Student: How does a nanobody grip a surface that mixes exposed backbone, greasy side chains and charges of both signs? That is the problem at this site on a thioesterase from Pseudomonadota, possibly one domain of the protein.

Target: MTTRWADNDVYGHVNNAVYFNYIDSVVNQFLIENKLLDIHQSAAIGLVVQSQCRFFYPLSYPGEVDCGLRVRHLGQTSVGYEVGMFPAGAQAVAAIGGFTHVFVDRHQRQPCPIPEPVRHALQTLTPMME

Starting nanobody: DVQLVESGGGLVQPGGSLRLSCAASGRISSIYSVGWFRQAPGKEREFVVAITLSGGTNDAVSLEGRFTISRDNAKNTVYLQINSLRPEDTAVYYCASIVWKFPRFTRRESLYAYWGQGTLVTVSS

Predicted starting complex, target first:
């Protein structure tokens, strides 16, 4: 599924805050496409506890951006995401961002295990083990 | 930080078959997909076939049915089987790897981060 980031037709200047919005959109799109982000029925929610972005060169404007997604780590209650932002046709990544979700029970706000449907989807994002 | 080495190229007759190998080493746990590309003399490099390795399933996409791809996890090796070889299949064949999950377009050369040095296949009598 193509990320919605590529549909943005106006880029005057991309600052750090805008990059984090793109990173969030990529992860949320993945969860929505796997039917894993149902705000009315989910007993567990992911809370962002850390985020970062490293910039290598500016994104071209206007243009499409290919966003690659991977899991940096997958724990019992937490997952670390990475998002690689590639200008279309470029071989070098322009920026790598990411964040860590800790899953908590919606009502008690205590850390809880990642729900199994979510874990299964996240496992498709983990690289092949050695 | 991924090294890829192709082997199995050579001279074959039209109608023959050939199996190319792509041995991976280094940080192979970062590989999501492996693809094969080829470049004939005077032509642009083109996509041949790819296999997705993440998630425990082996989904493959190929240019045409004469090209099939498989893997041997124990040897960290991906194979390209080429059947019914034709003179137009003469090219340098490259294997390459993707280290990110993209929603589509595993055929895009620009998304492959690590490349082998290539192996030459010559089809002639």
């Amino acid at each position: 599924m193509t990320t919605r980031w590529a549909d943005n037709d106006v880029y005057g200047h991309v600052n750090n805050a805008v990059y984090f919005n793109y990173i969030d959109s990529v992860v949320n799109q993945f969860l929505i496409e796997n039917k894993l982000l149902d705000i009315h029925q989910s007993a567990a929610i992911g809370l962002v506890v850390q985020s970062q972005c490293r910039f290598f060169y500016p994104l071209s404007y206007p243009g499409e951006v290919d966003c690659g997604l991977r899991v940096r780590h997958l724990g019992q209650t937490s997952v670390g995401y990475e998002v690689g932002m590639f200008p279309a046709g470029a071989q070098a990544v322009a920026a790598i961002g990411g964040f860590t979700h800790v899953f908590v029970d919606r009502h008690q706000r205590q850390p809880c295990p990642i729900p199994e449907p979510v874990r299964h989807a996240l496992q498709t994002l983990t690289p092949m083990m050695e | 930080d991924v090294q890829l080495v192709e082997s199995g190229g050579g001279l074959v007759q039209p109608g023959g078959s050939l199996r190319l190998s792509c041995a991976a080493s280094g940080r192979i746990s970062s590989i999501y997909s492996v693809g094969w590309f080829r470049q004939a003399p005077g032509k642009e490099r083109e996509f041949v076939v790819a296999i997705t390795l993440s998630g425990g399933t082996n989904d493959a996409v190929s240019l045409e049915g004469r090209f099939t791809i498989s893997r041997d996890n124990a040897k960290n090796t991906v194979y390209l089987q080429i059947n019914s070889l034709r003179p137009e299949d003469t090219a340098v064949y490259y294997c390459a790897s993707i280290v990110w999950k993209f929603p589509r377009f595993t055929r895009r050369e620009s998304l492959y981060a690590y490349w082998g040095q290539g192996t030459l296949v010559t089809v002639s009598s």

Tutor: Each kind of group needs a suitable partner. All structures and binding changes here are computed, not measured. Numbering runs sequentially along each chain, without an antibody scheme. Substitutions are always in the binder, and each step is compared with the parent sequence, the best so far.

Student: Take Ser29 to Lys, Tyr32 to Asn and Arg104 to Pro. In CDR1, Ser29 touches target Glu130, while Tyr32 lies against Arg70 and Leu125 through Pro127, hydrogen bonding to the Leu125 backbone. Arg104, in CDR3, has no steady partner.

Tutor: The modelled interaction gets weaker, with no reliable pose. Losing the tyrosine's broad contact may matter, but the substitutions can't be separated.

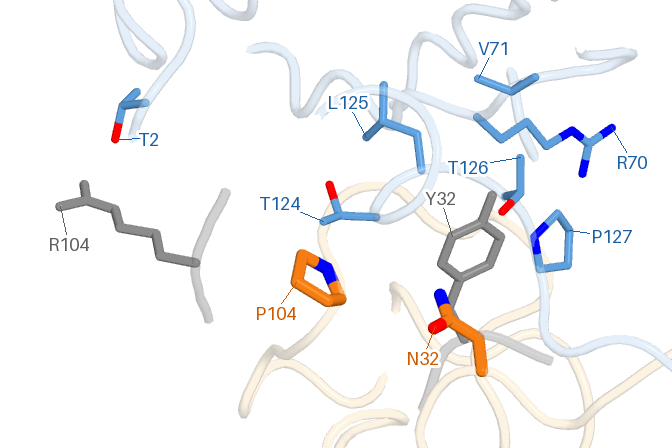
Tyr32 to Asn and Arg104 to Pro, overlaid on the earlier pose near target Arg70 and Leu125, with old side chains gray, new ones orange and target residues blue. The close-ups each come from a single predicted structure, whose polar contacts are dashed; only those that persist from model to model count as bonds in the text.

Student: What about Tyr32 to Ser, Lys101 to Leu and Arg108 to Gln? In CDR3, Lys101 pairs backbones with target Leu69 and touches Leu125, and Arg108 forms a salt bridge with target Asp66.

Tutor: This is a poorer predicted binder, and its placement is uncertain. A ring and two positive charges go at once, and any could be responsible.

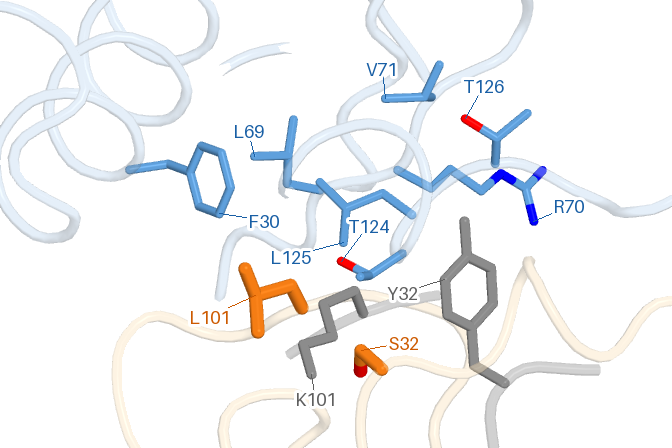
Lys101 to Leu and Tyr32 to Ser near target Leu69, Arg70 and Leu125.

Student: And Lys101 to Ala alone, at that same contact with target Leu69 and Leu125?

Tutor: The modelled interaction weakens, leaving no dependable pose. Alanine can still make backbone hydrogen bonds, so the long side chain probably contributes something itself.

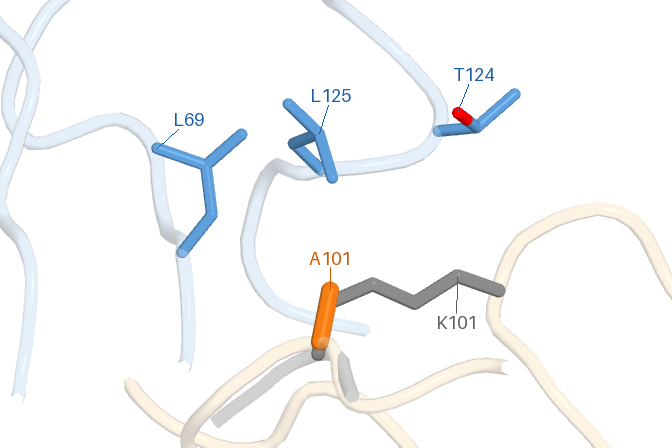
Lys101 to Ala beside target Leu69 and Leu125.

Student: Next come Gly55 to Ser, Arg108 to Lys and Ser110 to Leu. Gly55, in CDR2, grazes target Gln123 and Thr124, Arg108 pairs with Asp66, and Ser110 rests on Gly89.

Tutor: The result is a much poorer predicted binder that doesn't settle into place. Lysine preserves the charge, so altered geometry or added bulk may be the trouble.

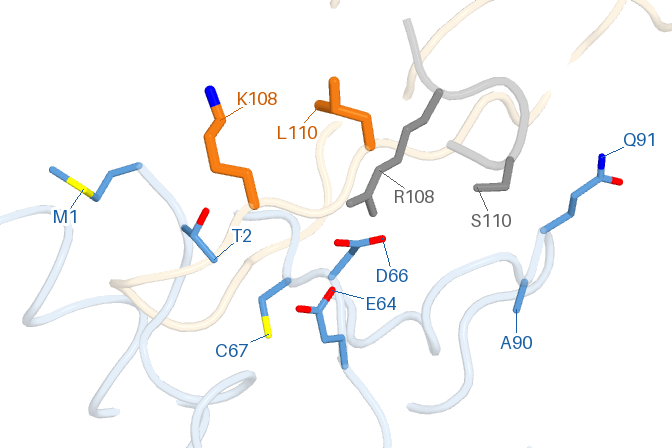
Arg108 to Lys and Ser110 to Leu, overlaid on the earlier pose near target Asp66 and Ala90.

Student: Suppose Lys101 to Ala joins Arg104 to Ser and Ser110 to Ala. Lys101 meets target Leu69 and Leu125, Ser110 meets Gly89, and Arg104 is free.

Tutor: Predicted binding is again weaker than the parent's, with no trustworthy pose. The added substitutions don't rescue Ala101.

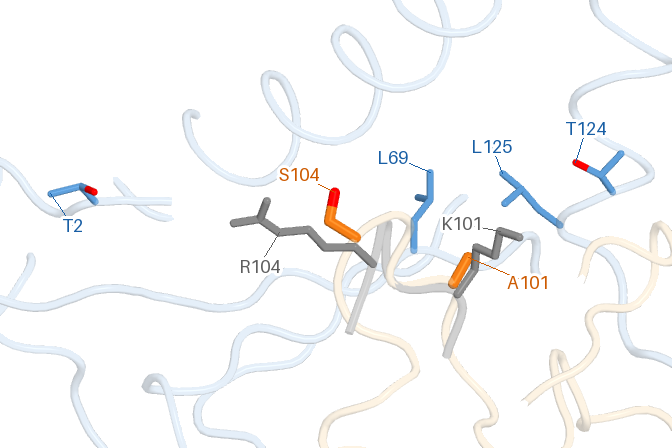
Lys101 to Ala and Arg104 to Ser near target Leu69 and Leu125.

Student: How does Tyr32 to Asp fare alone, replacing the ring against target Arg70 and Leu125?

Tutor: It makes a poorer predicted binder, without a clear pose. A possible charge pair with Arg70 apparently can't replace the ring's packing and hydrogen bond.

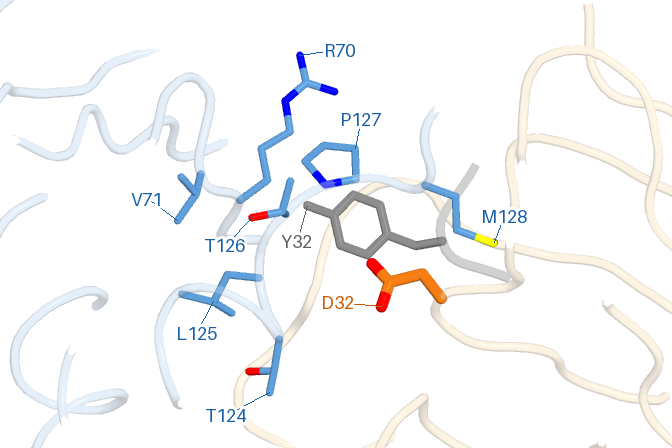
Tyr32 to Asp near target Arg70, Leu125 and Pro127.

Student: Consider Ser54 to Gly, Leu111 to Arg and Tyr112 to Phe. Ser54 hydrogen bonds to the backbone of target Thr124, Leu111 leans on Asp66, and Tyr112 has no steady contact.

Tutor: The modelled interaction gets stronger, and this becomes the parent sequence. Arg111 forms a salt bridge with target Asp66, lies against Phe86 and hydrogen bonds to the Ala90 backbone. Gly54 and Phe112 only brush the target. Arginine suits an acidic neighbor better than leucine, making it the likeliest contributor, though it isn't isolated.

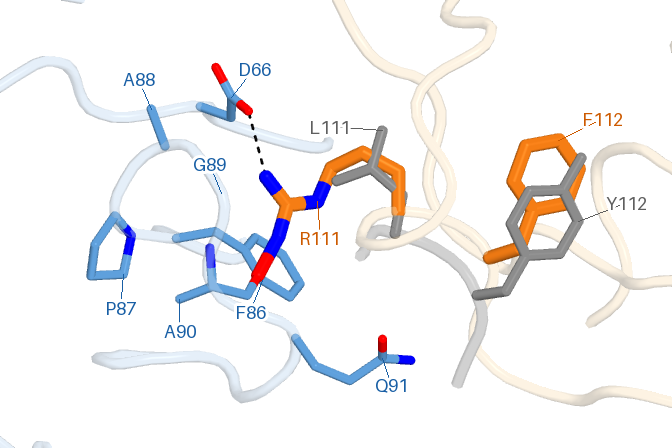
Leu111 to Arg and Tyr112 to Phe near target Asp66, Phe86, Ala90 and Gln91.

Student: Then Leu53 to Phe, Gly54 to Pro and Arg111 to Lys? Leu53 touches target Met128, Gly54 skims Thr124 and Pro127, and Arg111 has those new contacts.

Tutor: Predicted binding is far weaker, and no pose is convincing. Lysine lacks arginine's flat, branched hydrogen bonding group, but a bulky ring or rigid proline could also upset CDR2.

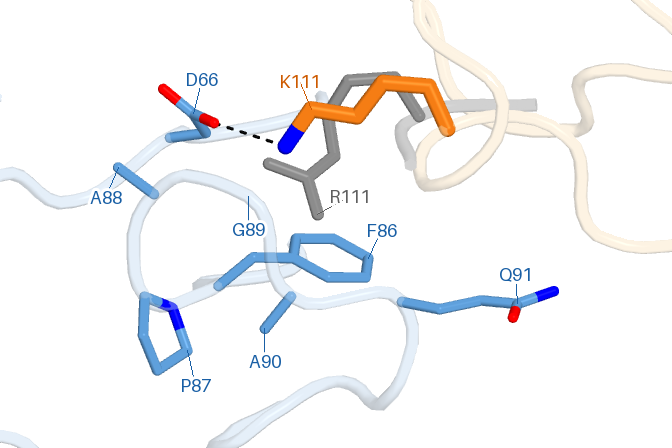
Arg111 to Lys near target Asp66, Phe86 and Ala90.

Student: What of Ile28 to Thr, Ser29 to Phe and Lys101 to Tyr? The first two lightly touch the target's tail around Met128. Lys101 now contacts target Phe30 as well as Leu69 and Leu125.

Tutor: The modelled interaction is essentially unchanged, so the parent stays. Tyr101 keeps those partners and hydrogen bonds to target Glu33, suggesting that another long side chain with a polar tip can serve. Phe29 covers target Met128 through Glu130, while Thr28 makes no steady contact and binder Leu53 loses Met128. Gains and losses may cancel.

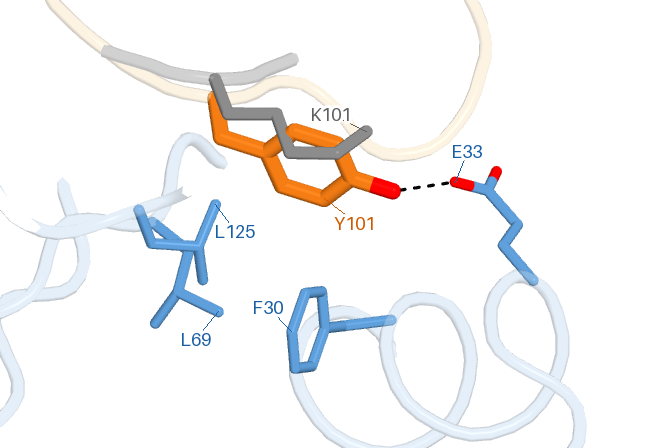
Lys101 to Tyr among target Phe30, Glu33, Leu69 and Leu125.

Student: And Arg111 to Glu alone, where arginine engages target Asp66, Phe86 and Ala90?

Tutor: That gives a far poorer predicted binder with no reliable pose. Glutamate probably repels Asp66, and it can't donate the hydrogen bond to Ala90.

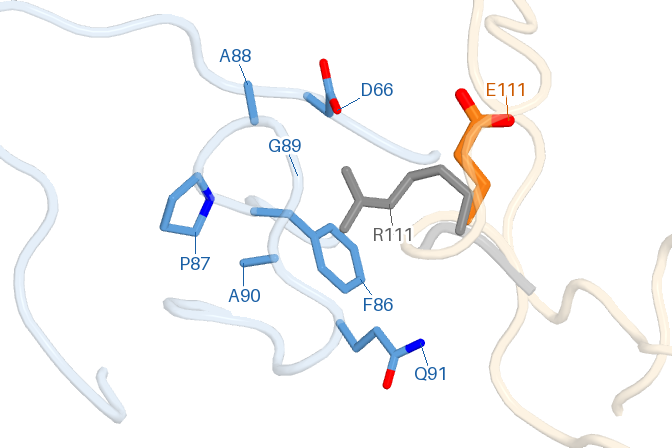
Arg111 to Glu near target Asp66, Phe86 and Ala90.

Student: What about Val99 to Glu? This CDR3 valine only grazes target Arg70.

Tutor: The modelled interaction strengthens, and Glu99 enters the parent sequence. It forms a salt bridge with Arg70, which likely explains the gain, even though binder Leu53 loses touch with Met128.

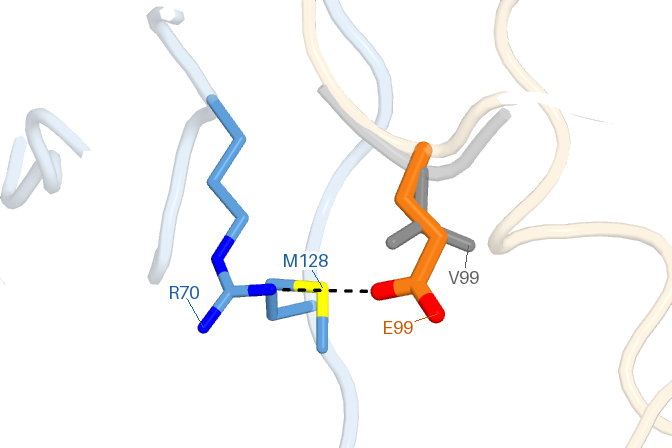
Val99 to Glu with target Arg70 and Met128.

Student: Now Ser30 to Arg, Tyr32 to Asp and Arg111 to Gln. Ser30 brushes target Pro127, Tyr32 by now only skims Thr124, and Arg111 still holds Asp66, Phe86 and Ala90.

Tutor: Predicted binding becomes much weaker, and the placement is unresolved. Neutral glutamine can't form the salt bridge, but Asp32 was unfavorable alone earlier and may share the blame.

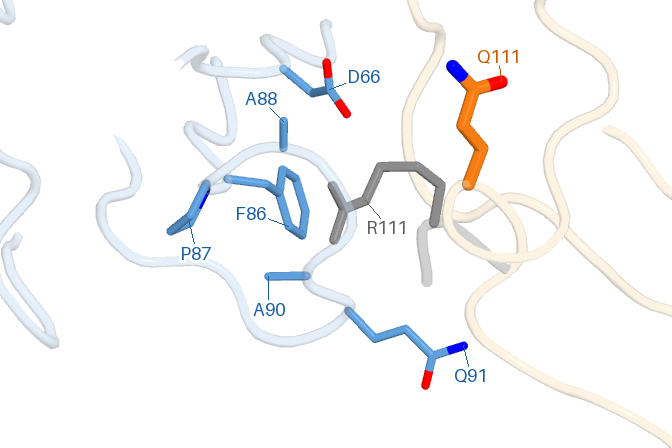
Arg111 to Gln near target Asp66, Phe86 and Ala90.

Student: How about Tyr32 to Arg, Lys101 to Val and Phe102 to Leu? Tyr32 skims target Thr124. Lys101 has added a salt bridge with Glu33, and Phe102 covers Asp66 through Gly68 and Phe86.

Tutor: This is a much poorer predicted binder. Arg32 hydrogen bonds to the backbone of target Thr126, but Val101 loses Phe30 and Glu33 while keeping Leu69 and Leu125, and Leu102 retains only Gly68. The shorter side chains seem to cover too little.

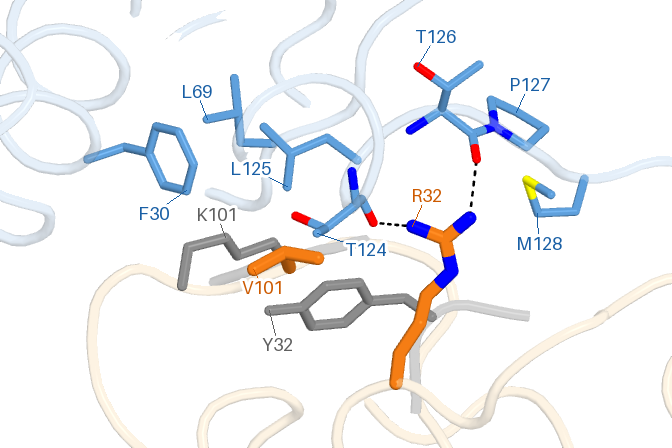
Lys101 to Val and Tyr32 to Arg near target Phe30, Leu69, Leu125 and Thr126.

Student: Take Arg27 to Gly, Gly54 to Val and Phe102 to Val. Arg27 has no steady partner, Gly54 grazes target Thr124, and Phe102 covers that strand patch around Gly68.

Tutor: The modelled interaction weakens sharply, with no credible pose. Target Gly68 has no side chain, leaving a flat surface that probably suits a ring, though the other substitutions could contribute.

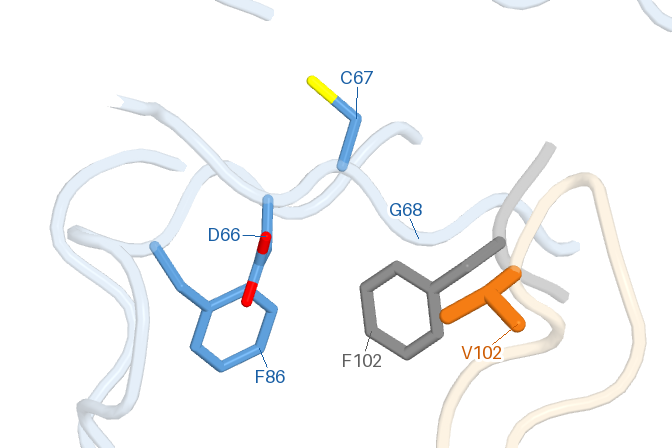
Phe102 to Val near target Asp66, Cys67, Gly68 and Phe86.

Student: And Ile28 to Thr, Leu53 to Ser and Thr106 to Arg? None of these residues has a steady target contact now.

Tutor: Together they make a better predicted binder and are kept. Thr28 touches target Met129. Ser53 hydrogen bonds to the backbones of Thr126 and Pro127 and meets Met128, as do binder Ile31 and Val34. Arg106 forms salt bridges with target Glu64 and Asp66, while binder Arg108 gives up its own. Both the tail contacts and the charge pairs plausibly help.

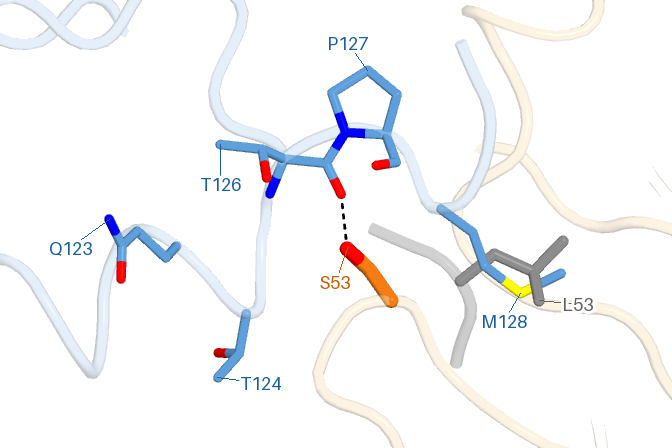
Leu53 to Ser, with the old binder overlaid on the new pose, near target Thr126, Pro127 and Met128.

Student: Which design comes out best overall?

Tutor: That one, carrying Thr28, Ser53, Gly54, Glu99, Arg106, Arg111 and Phe112. It is a far better predicted binder than the start, although its interface is modelled with only moderate confidence.

Final nanobody: DVQLVESGGGLVQPGGSLRLSCAASGRTSSIYSVGWFRQAPGKEREFVVAITSGGGTNDAVSLEGRFTISRDNAKNTVYLQINSLRPEDTAVYYCASIEWKFPRFRRRESRFAYWGQGTLVTVSS

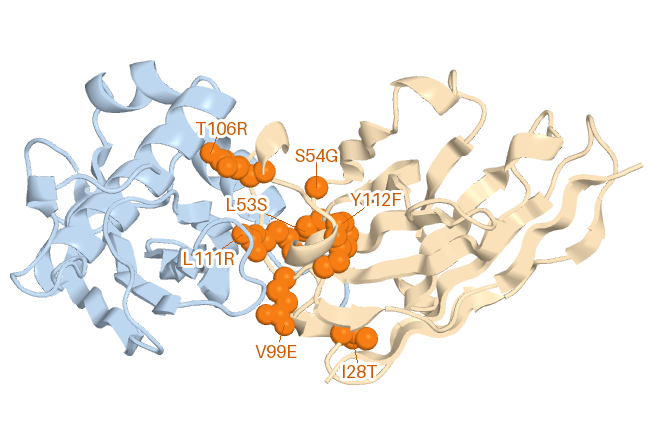
The final complex, with the target pale blue, the binder pale orange and side chains that differ from the start as orange spheres.

Student: So what does this target want?

Tutor: The predictions favor an aromatic center ringed by matched charges. Binder Trp100, never varied, and Phe102 cover the strands around target Gly68 and Phe86. Position 101 pairs backbones with target Leu69 and seems to need a long side chain reaching Glu33. Glutamate at 99 suits target Arg70, and arginines at 106 and 111 suit the acidic patch around Asp66. Along the target's tail, the favored design keeps Tyr32 against Leu125, offers Ser53 to the backbone and surrounds Met128 with nonpolar groups.

The predictions argue against an acid at 111, aspartate at 32 and alanine at 101. Less firmly, since these came with other substitutions, they discourage replacing the ring at 102, putting lysine or glutamine at 111, or putting proline or valine at 54.